# Side-chain replacements in a minibinder against a DUF4240 protein

The helical site considered here, on a DUF4240 domain-containing protein from Bacillales, mixes charged groups with aromatic rings. A binder has to cover the rings without leaving the neighboring charges cut off from both water and a partner.

Target sequence: METEVLYYKKFERKVLAIDYIEWASTMLQNGISTHYLNMLASLTEPLNIFEVEEYFNRAWYELNITGPSYDESAKHYVRYLLSQIVDDPRIAIENANEVYTIVRDHFFNEEHDRWYAISEMIDDFLYGDNRDNINRSSLNQVIVQVSKQHLKTK

Starting 64-residue minibinder: SEEEKRRLLREYEEELARILAEYLRQLAEAGGGASGEVLEQIRKKYIKAQRKAEREYYAALQKA

Folding the sequences together gives this model.
């Protein structure tokens, strides 16, 4: 789990104890090692959120870096959601709805009209006239293609 | 401007009220014996209208 993705979950008050451990593991895999990163990555179930957050705070201090802003975190979290769509199109509708909300709320204007249109297509499918299962598959593929195009931009 | 944002909010709230009124009208027209399928279609139309109004409100706010 990338630092910005972890921080978005923290800003949204949705971070889980396991998210910190996955973050620490990713930092170690990327060649960044500290005492408390190793301690955090070594924790196993059952997890104590107070212990996990204490080790995170100490690891963060060891790293001596500036945390990402809310908007920076949101931008990376959008890309994380899009990568999940490409890897598993079955979650395309759920993730695309979340992407639209984030793009809207964080004023990512270059992407707004694209995801506004996708949000309309999803609503037409879910809440419009009855449609067969071919419509779901076609919609998922449209969302995958839009996700790939978005991921090609910086 | 703050005045334009207040106007957009009032318009959004009025639209939500119209959407609710139409939903309640459709429930009343369907009656207490309506099938689950009929009630589901009435609910889907209501949800779609709410989500459309929300998208339009936030799009207008971005331009305000």
């Amino acid at each position: 789990m990338e630092t910005e993705v972890l921080y978005y979950k923290k800003f949204e008050r949705k971070v889980l104890a396991i998210d910190y451990i996955e973050w620490a593991s990713t930092m170690l895999q990327n060649g960044i090692s500290t005492h408390y990163l190793n301690m955090l990555a070594s924790l196993t179930e059952p997890l104590n959120i107070f212990e996990v957050e204490e080790y995170f705070n100490r690891a963060w201090y060891e790293l001596n870096i500036t945390g990402p802003s809310y908007d920076e975190s949101a931008k990376h979290y959008v890309r994380y959601l899009l990568s999940q769509i490409v890897d598993d199109p079955r979650i395309a509708i759920e993730n695309a709805n979340e992407v639209y909300t984030i793009v809207r709320d964080h004023f990512f204007n270059e992407e707004h009209d694209r995801w506004y249109a996708i949000s309309e297509m999803i609503d037409d499918f879910l809440y419009g006239d009855n449609r067969d299962n071919i419509n779901r598959s076609s919609l998922n593929q449209v969302i995958v293609q839009v996700s790939k195009q978005h991921l090609k931009t910086k | 401007s703050e005045e334009e944002k207040r106007r957009l909010l009032r318009e959004y709230e009025e639209e939500l009220a119209r959407i609710l009124a139409e939903y309640l009208r459709q429930l009343a027209e369907a009656g207490g014996g309506a099938s689950g399928e009929v009630l589901e279609q009435i609910r889907k139309k209501y949800i779609k209208a709410q989500r459309k109004a929300e998208r339009e409100y936030y799009a207008a706010l971005q331009k305000a």

All structures are computer models, and the effects on binding are predicted from those models rather than measured.

The starting binder meets the target through its second helix. Binder K44, I47, K48 and R51 gather around target Y127, while binder E54, R55, Y58 and Q62 extend the interface toward target R104 and H112. Each step modifies the current lead, the best design so far, and is compared with it.

## R55Q/A59R

With R55Q/A59R, predicted binding weakens. In the lead, binder R55 lies against target Y100, Y116, S119 and E120, hydrogen-bonds to S119 and forms a salt bridge with D123, whereas binder A59 only grazes the site. The shorter, neutral glutamine cannot supply that salt bridge, a plausible cause of the loss. The variant cannot be placed reliably and is dropped.

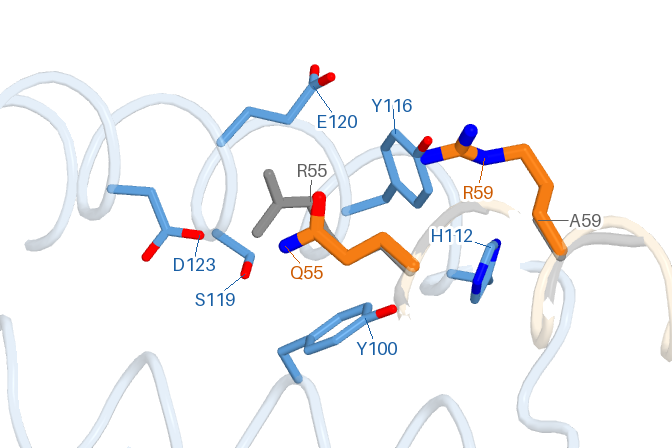
R55Q/A59R overlaid on the earlier pose near target Y100, Y116 and D123, with old side chains gray, new ones orange and target residues blue. Only one of the repeated predictions is pictured each time, with dashes for its possible hydrogen bonds; some don't hold up in repeat predictions, and the text doesn't count them.

## A28D

Once A28D is in the sequence, affinity is expected to be higher. Position 28 lies in the binder's first helix, and neither residue makes a lasting contact with the target, so the contacts do not explain the gain. A28D is carried forward.

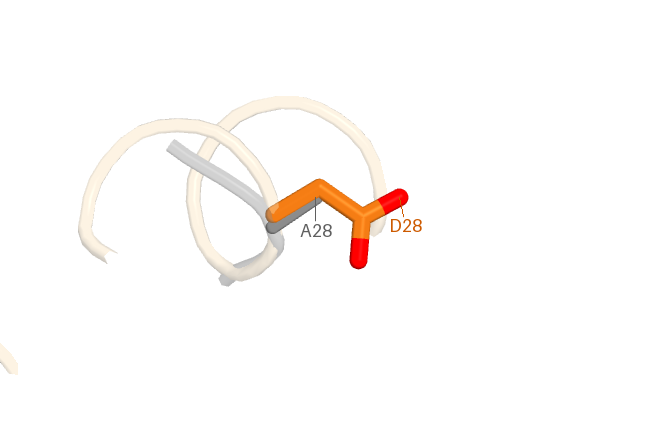
A28D, with no target residue near enough to be drawn.

## E54D/R55Q/Y58D

Per the model, E54D/R55Q/Y58D probably impairs recognition of the target severely. Binder E54 normally pairs with target R104, and binder Y58 rests against that same arginine. The replacements shorten the acid, remove the ring and again take away the charge of binder R55. No dependable binding geometry emerges, and the three effects cannot be separated. The lead stands.

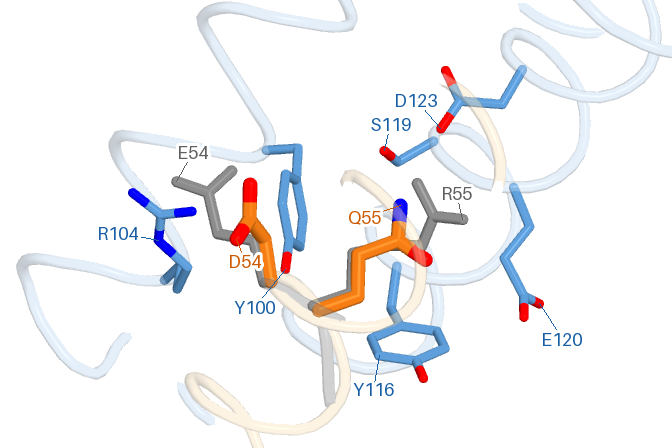
R55Q and E54D superimposed on the earlier pose, beside target Y100, R104 and D123.

## K44A/E54Q/Q62E

In silico, the K44A/E54Q/Q62E variant's affinity falls far below that of the current lead, which is retained. In the lead, binder K44 touches target Y127, binder E54 pairs with target R104, and binder Q62 contacts target F107 and hydrogen-bonds to H112. The variant's placement is uncertain. Less cover for the tyrosine, a lost salt bridge and a new acid at position 62 could each contribute.

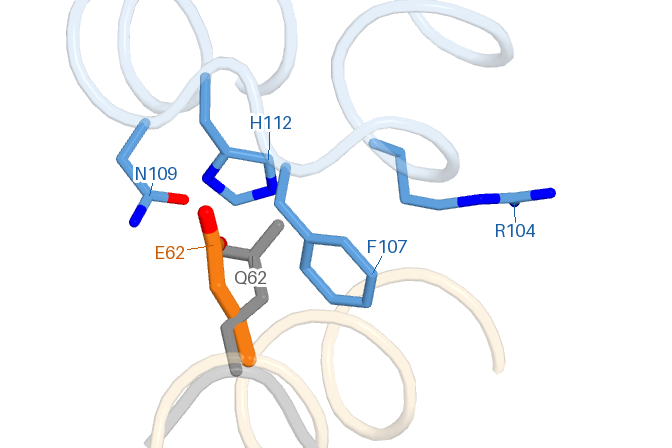
Q62E overlaid on the earlier pose, with target R104, F107, N109 and H112.

## K48Y/Q62R

With K48Y/Q62R, modelled binding improves. Binder K48 gives up a salt bridge with target D124, but the tyrosine lies against target D123, Y127 and G128 and hydrogen-bonds to R131. Binder R62 still contacts target F107 and H112, while its hydrogen bond goes to N109 instead of H112. A broad ring and a longer hydrogen-bond donor may suit these two ends of the site, although neither is tested alone. Both enter the lead.

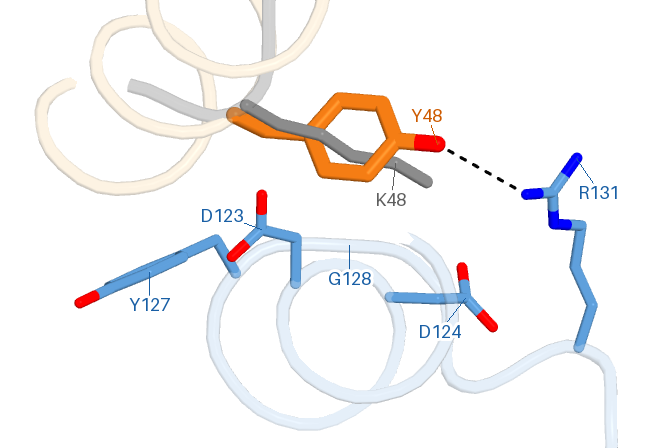
K48Y among target D123, D124, Y127, G128 and R131.

## L20E/K45R/Y58F

Once L20E/K45R/Y58F is in place, predicted affinity is much higher. Binder position 20, in the first helix, has no persistent target contact before or after, and position 45 only brushes target Y127 with either side chain. Binder F58 lacks the tyrosine hydroxyl but still rests against target R104. These essentially unchanged contacts leave the large gain unexplained. All three replacements are kept.

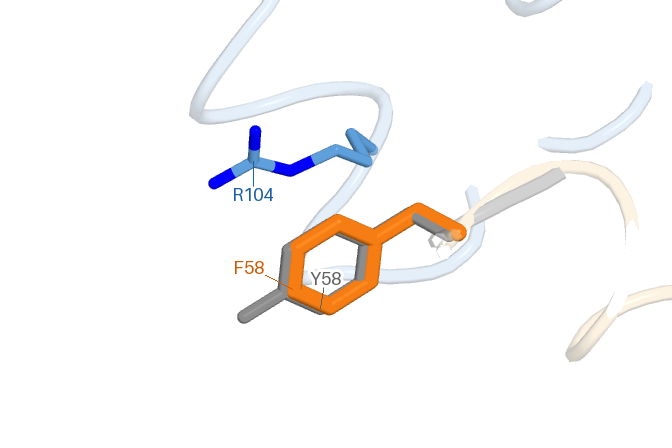
Y58F next to target R104.

## K44I/R55N

Per the model, K44I/R55N probably does serious harm to recognition, and the lead stays as it is. Binder I44 maintains contact with target Y127. Binder N55 touches target Y100 and Y116 and hydrogen-bonds to Y100 and E120, and binder E54 gains packing against target R104. However, the links from position 55 to target S119 and D123 disappear, which suggests that a short amide substitutes poorly for arginine's reach and charge.

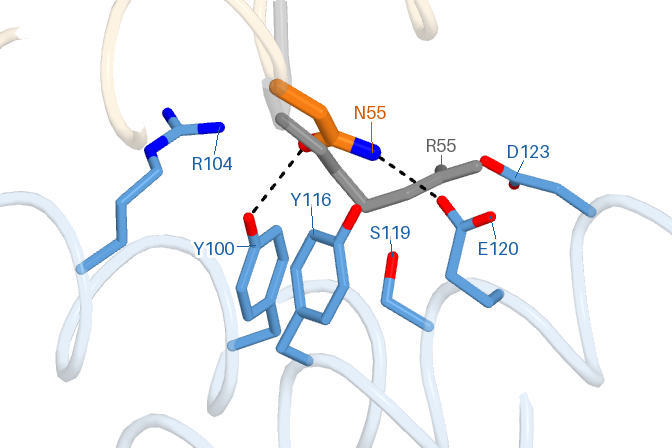
R55N with target Y100, Y116, S119, E120 and D123.

## I47N

In silico, the I47N variant's affinity declines relative to the current lead. Both side chains contact target Y127, so the difference probably lies in the quality of that contact: a branched hydrocarbon suits an aromatic ring, whereas an amide is costly to remove from water. Isoleucine stays.

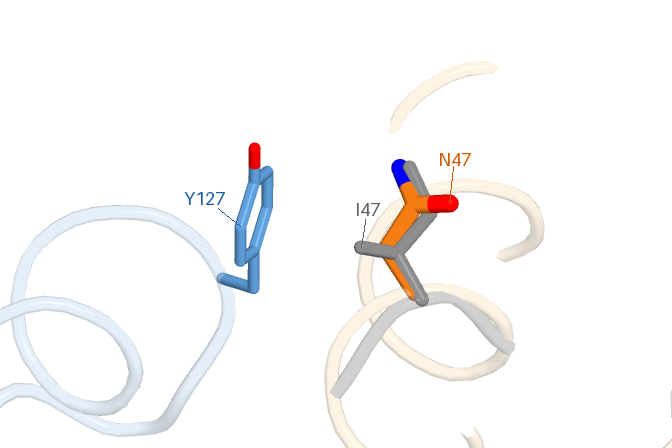
I47N beside target Y127.

## R51Y

With R51Y, computed binding weakens sharply. Binder R51 hydrogen-bonds to target N97, forms a salt bridge with D123 and lies along D123 and Y127. The variant has no well-defined position on the target and is rejected. This single replacement points directly to the arginine's value, probably because a neutral ring cannot reproduce its charged, polar network.

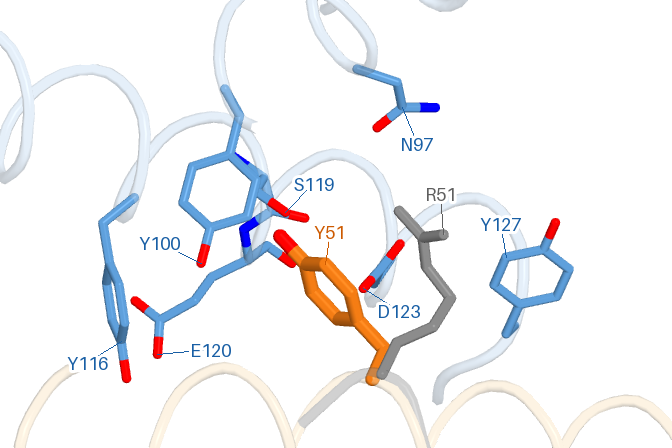
R51Y superimposed on the earlier pose, near target N97, D123 and Y127.

## K44H/E54K

Once K44H/E54K is in the sequence, affinity is expected to be far lower. The lead's salt bridge from binder E54 to target R104 depends on opposite charges, so a lysine there would likely be repelled. Binder H44 might also alter the contact with target Y127, but the modelled arrangement is too uncertain to tell. Neither is kept.

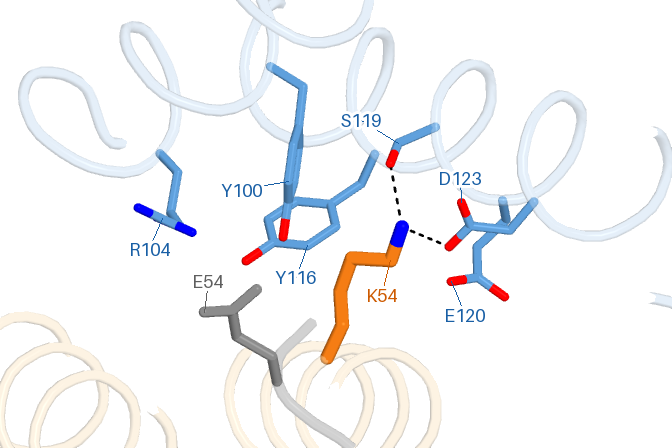
E54K with target residues including Y100, R104 and Y116.

## I47W/R51K

Per the model, I47W/R51K probably impairs recognition greatly, and the pair is discarded. Binder W47 still meets target Y127. Binder K51 touches target D123 but loses the salt bridge, the hydrogen bond to N97 and the contact with Y127. Positive charge alone therefore seems insufficient without arginine's flat guanidinium group, though the tryptophan's bulk may share the blame.

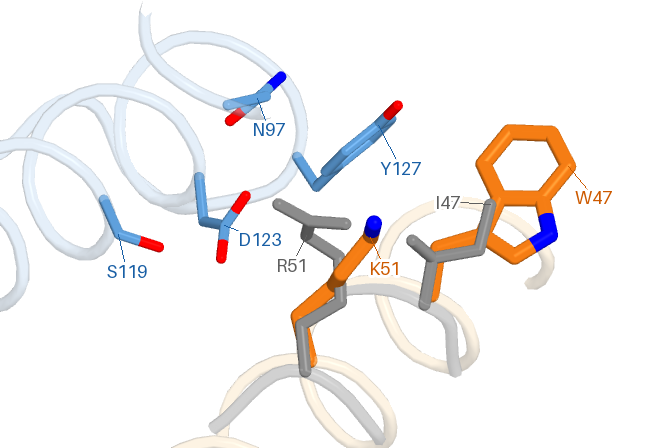
R51K and I47W with target N97, S119, D123 and Y127.

## K44F/R51L

In silico, the K44F/R51L variant's affinity drops steeply, so the current lead remains. Both new binder side chains are hydrophobic and could in principle cover target Y127, but leucine has no polar group for target N97 or D123. No trustworthy complex is obtained, so this reading rests on the lead's contacts.

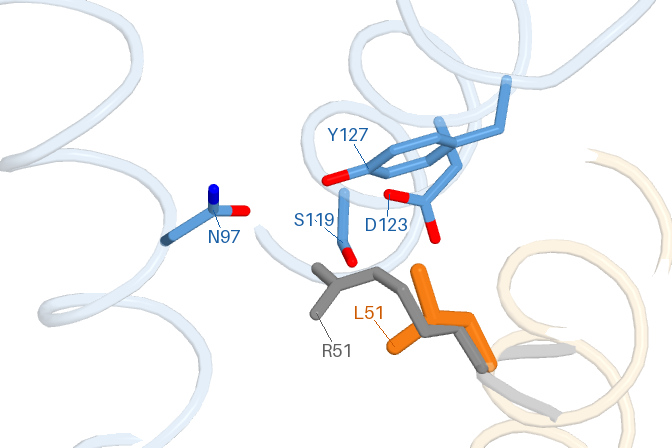
R51L overlaid on the earlier pose, facing target N97, D123 and Y127.

## K44I/I47V/Y48L

With K44I/I47V/Y48L, predicted binding weakens greatly. All three original binder residues contact target Y127, and Y48 also reaches target D123 and G128. The variant cannot be positioned with confidence and is set aside. An all-aliphatic patch apparently does not suffice, perhaps because shape and the ring at position 48 matter more than hydrophobicity alone.

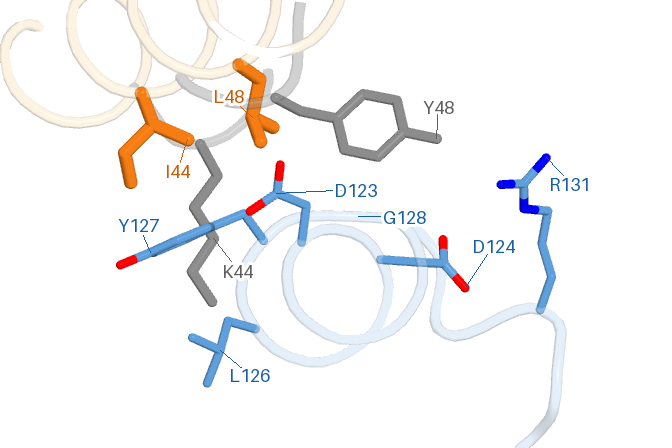
Y48L and K44I near target D123, Y127, G128 and R131.

## K44H/R45K/R51G

Once K44H/R45K/R51G is introduced, computed affinity is much lower. Binder H44 keeps contact with target Y127, while position 45 loses its marginal one. Glycine strips away the side-chain network of binder R51, leaving only a faint touch on target D123, and may also loosen the helix. Added packing between binder R55 and target D123 evidently does not compensate, and the lead is unchanged.

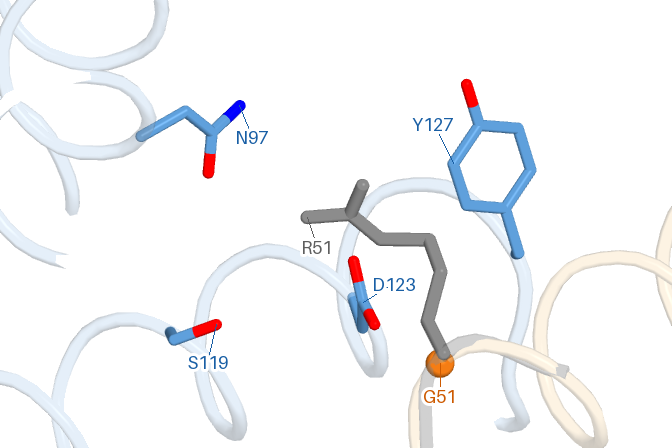
R51G with target N97, S119, D123 and Y127.

## F58Y

Per the model, F58Y probably leaves recognition of the target intact. Either ring lies against target R104, so the hydroxyl appears dispensable. This reversal also suggests that the earlier gain from L20E/K45R/Y58F owes more to L20E, K45R or both than to Y58F. The lead keeps F58.

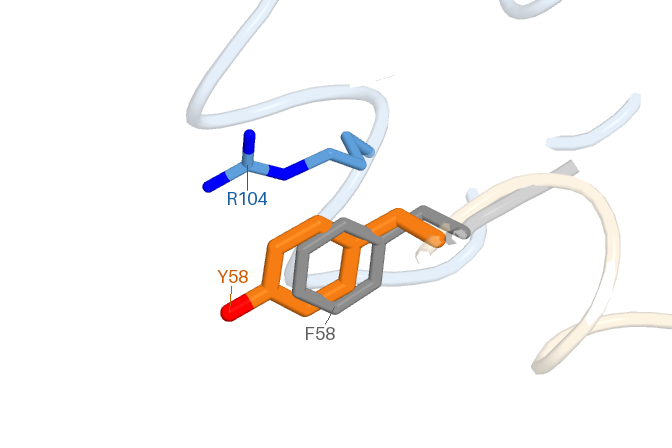
F58Y beside target R104.

## K44P/I47V/A59G

In silico, the K44P/I47V/A59G variant's affinity declines, and it does not replace the current lead. Binder P44 and V47 both still contact target Y127, while G59 loses the alanine's light touch on target Y116. Proline and glycine tend to destabilize helices, and valine offers less surface than isoleucine, so any of the three could be responsible.

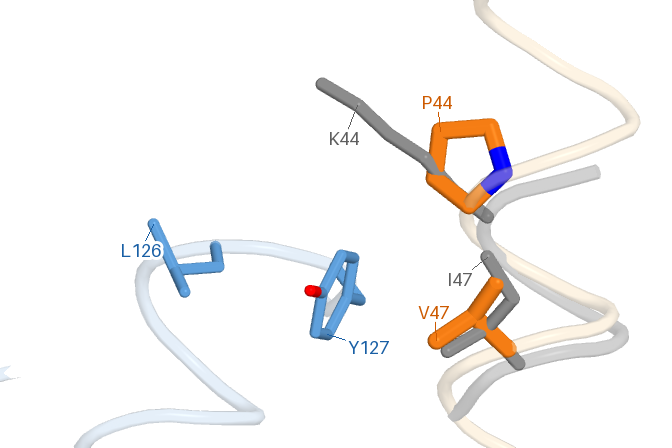
K44P and I47V next to target L126 and Y127.

## The resulting design and the target's preferences

The best design carries L20E/A28D/K45R/K48Y/Y58F/Q62R. It is predicted to bind far better than the start, and its interface is modelled with confidence.

Final sequence: SEEEKRRLLREYEEELARIEAEYLRQLDEAGGGASGEVLEQIRKRYIYAQRKAEREYFAALRKA

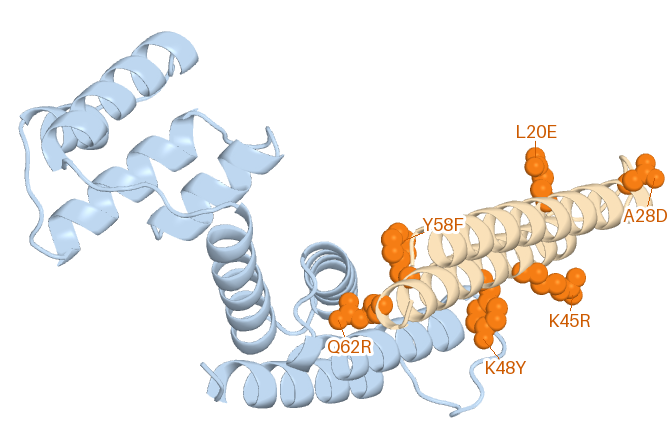
The whole final complex, with the target pale blue, the binder pale orange and side chains that differ from the start as orange spheres.

The predictions favor a binder helix with arginines at 51 and 55, both paired with target D123 and hydrogen-bonded to target N97 and S119, respectively. The evidence is most direct for R51, since R55 changes only alongside other residues. Around target Y127, they favor hydrophobic I47, accompanied by K44 and Y48. Opposite target R104, the preferred binder has glutamate at 54 and either phenylalanine or tyrosine at 58. Binder R62, favored jointly with Y48, reaches target N109 and H112. Binder D28 and the E20/R45 combination also appear worth keeping, for reasons the contacts do not reveal.

The predictions argue against replacing either central arginine, even with lysine at 51, and against a small polar residue at 47. On evidence from combined replacements only, they also disfavor neutralizing or reversing the charge at 54, removing the rings at 48 and 58, and putting proline or glycine into the binding helix.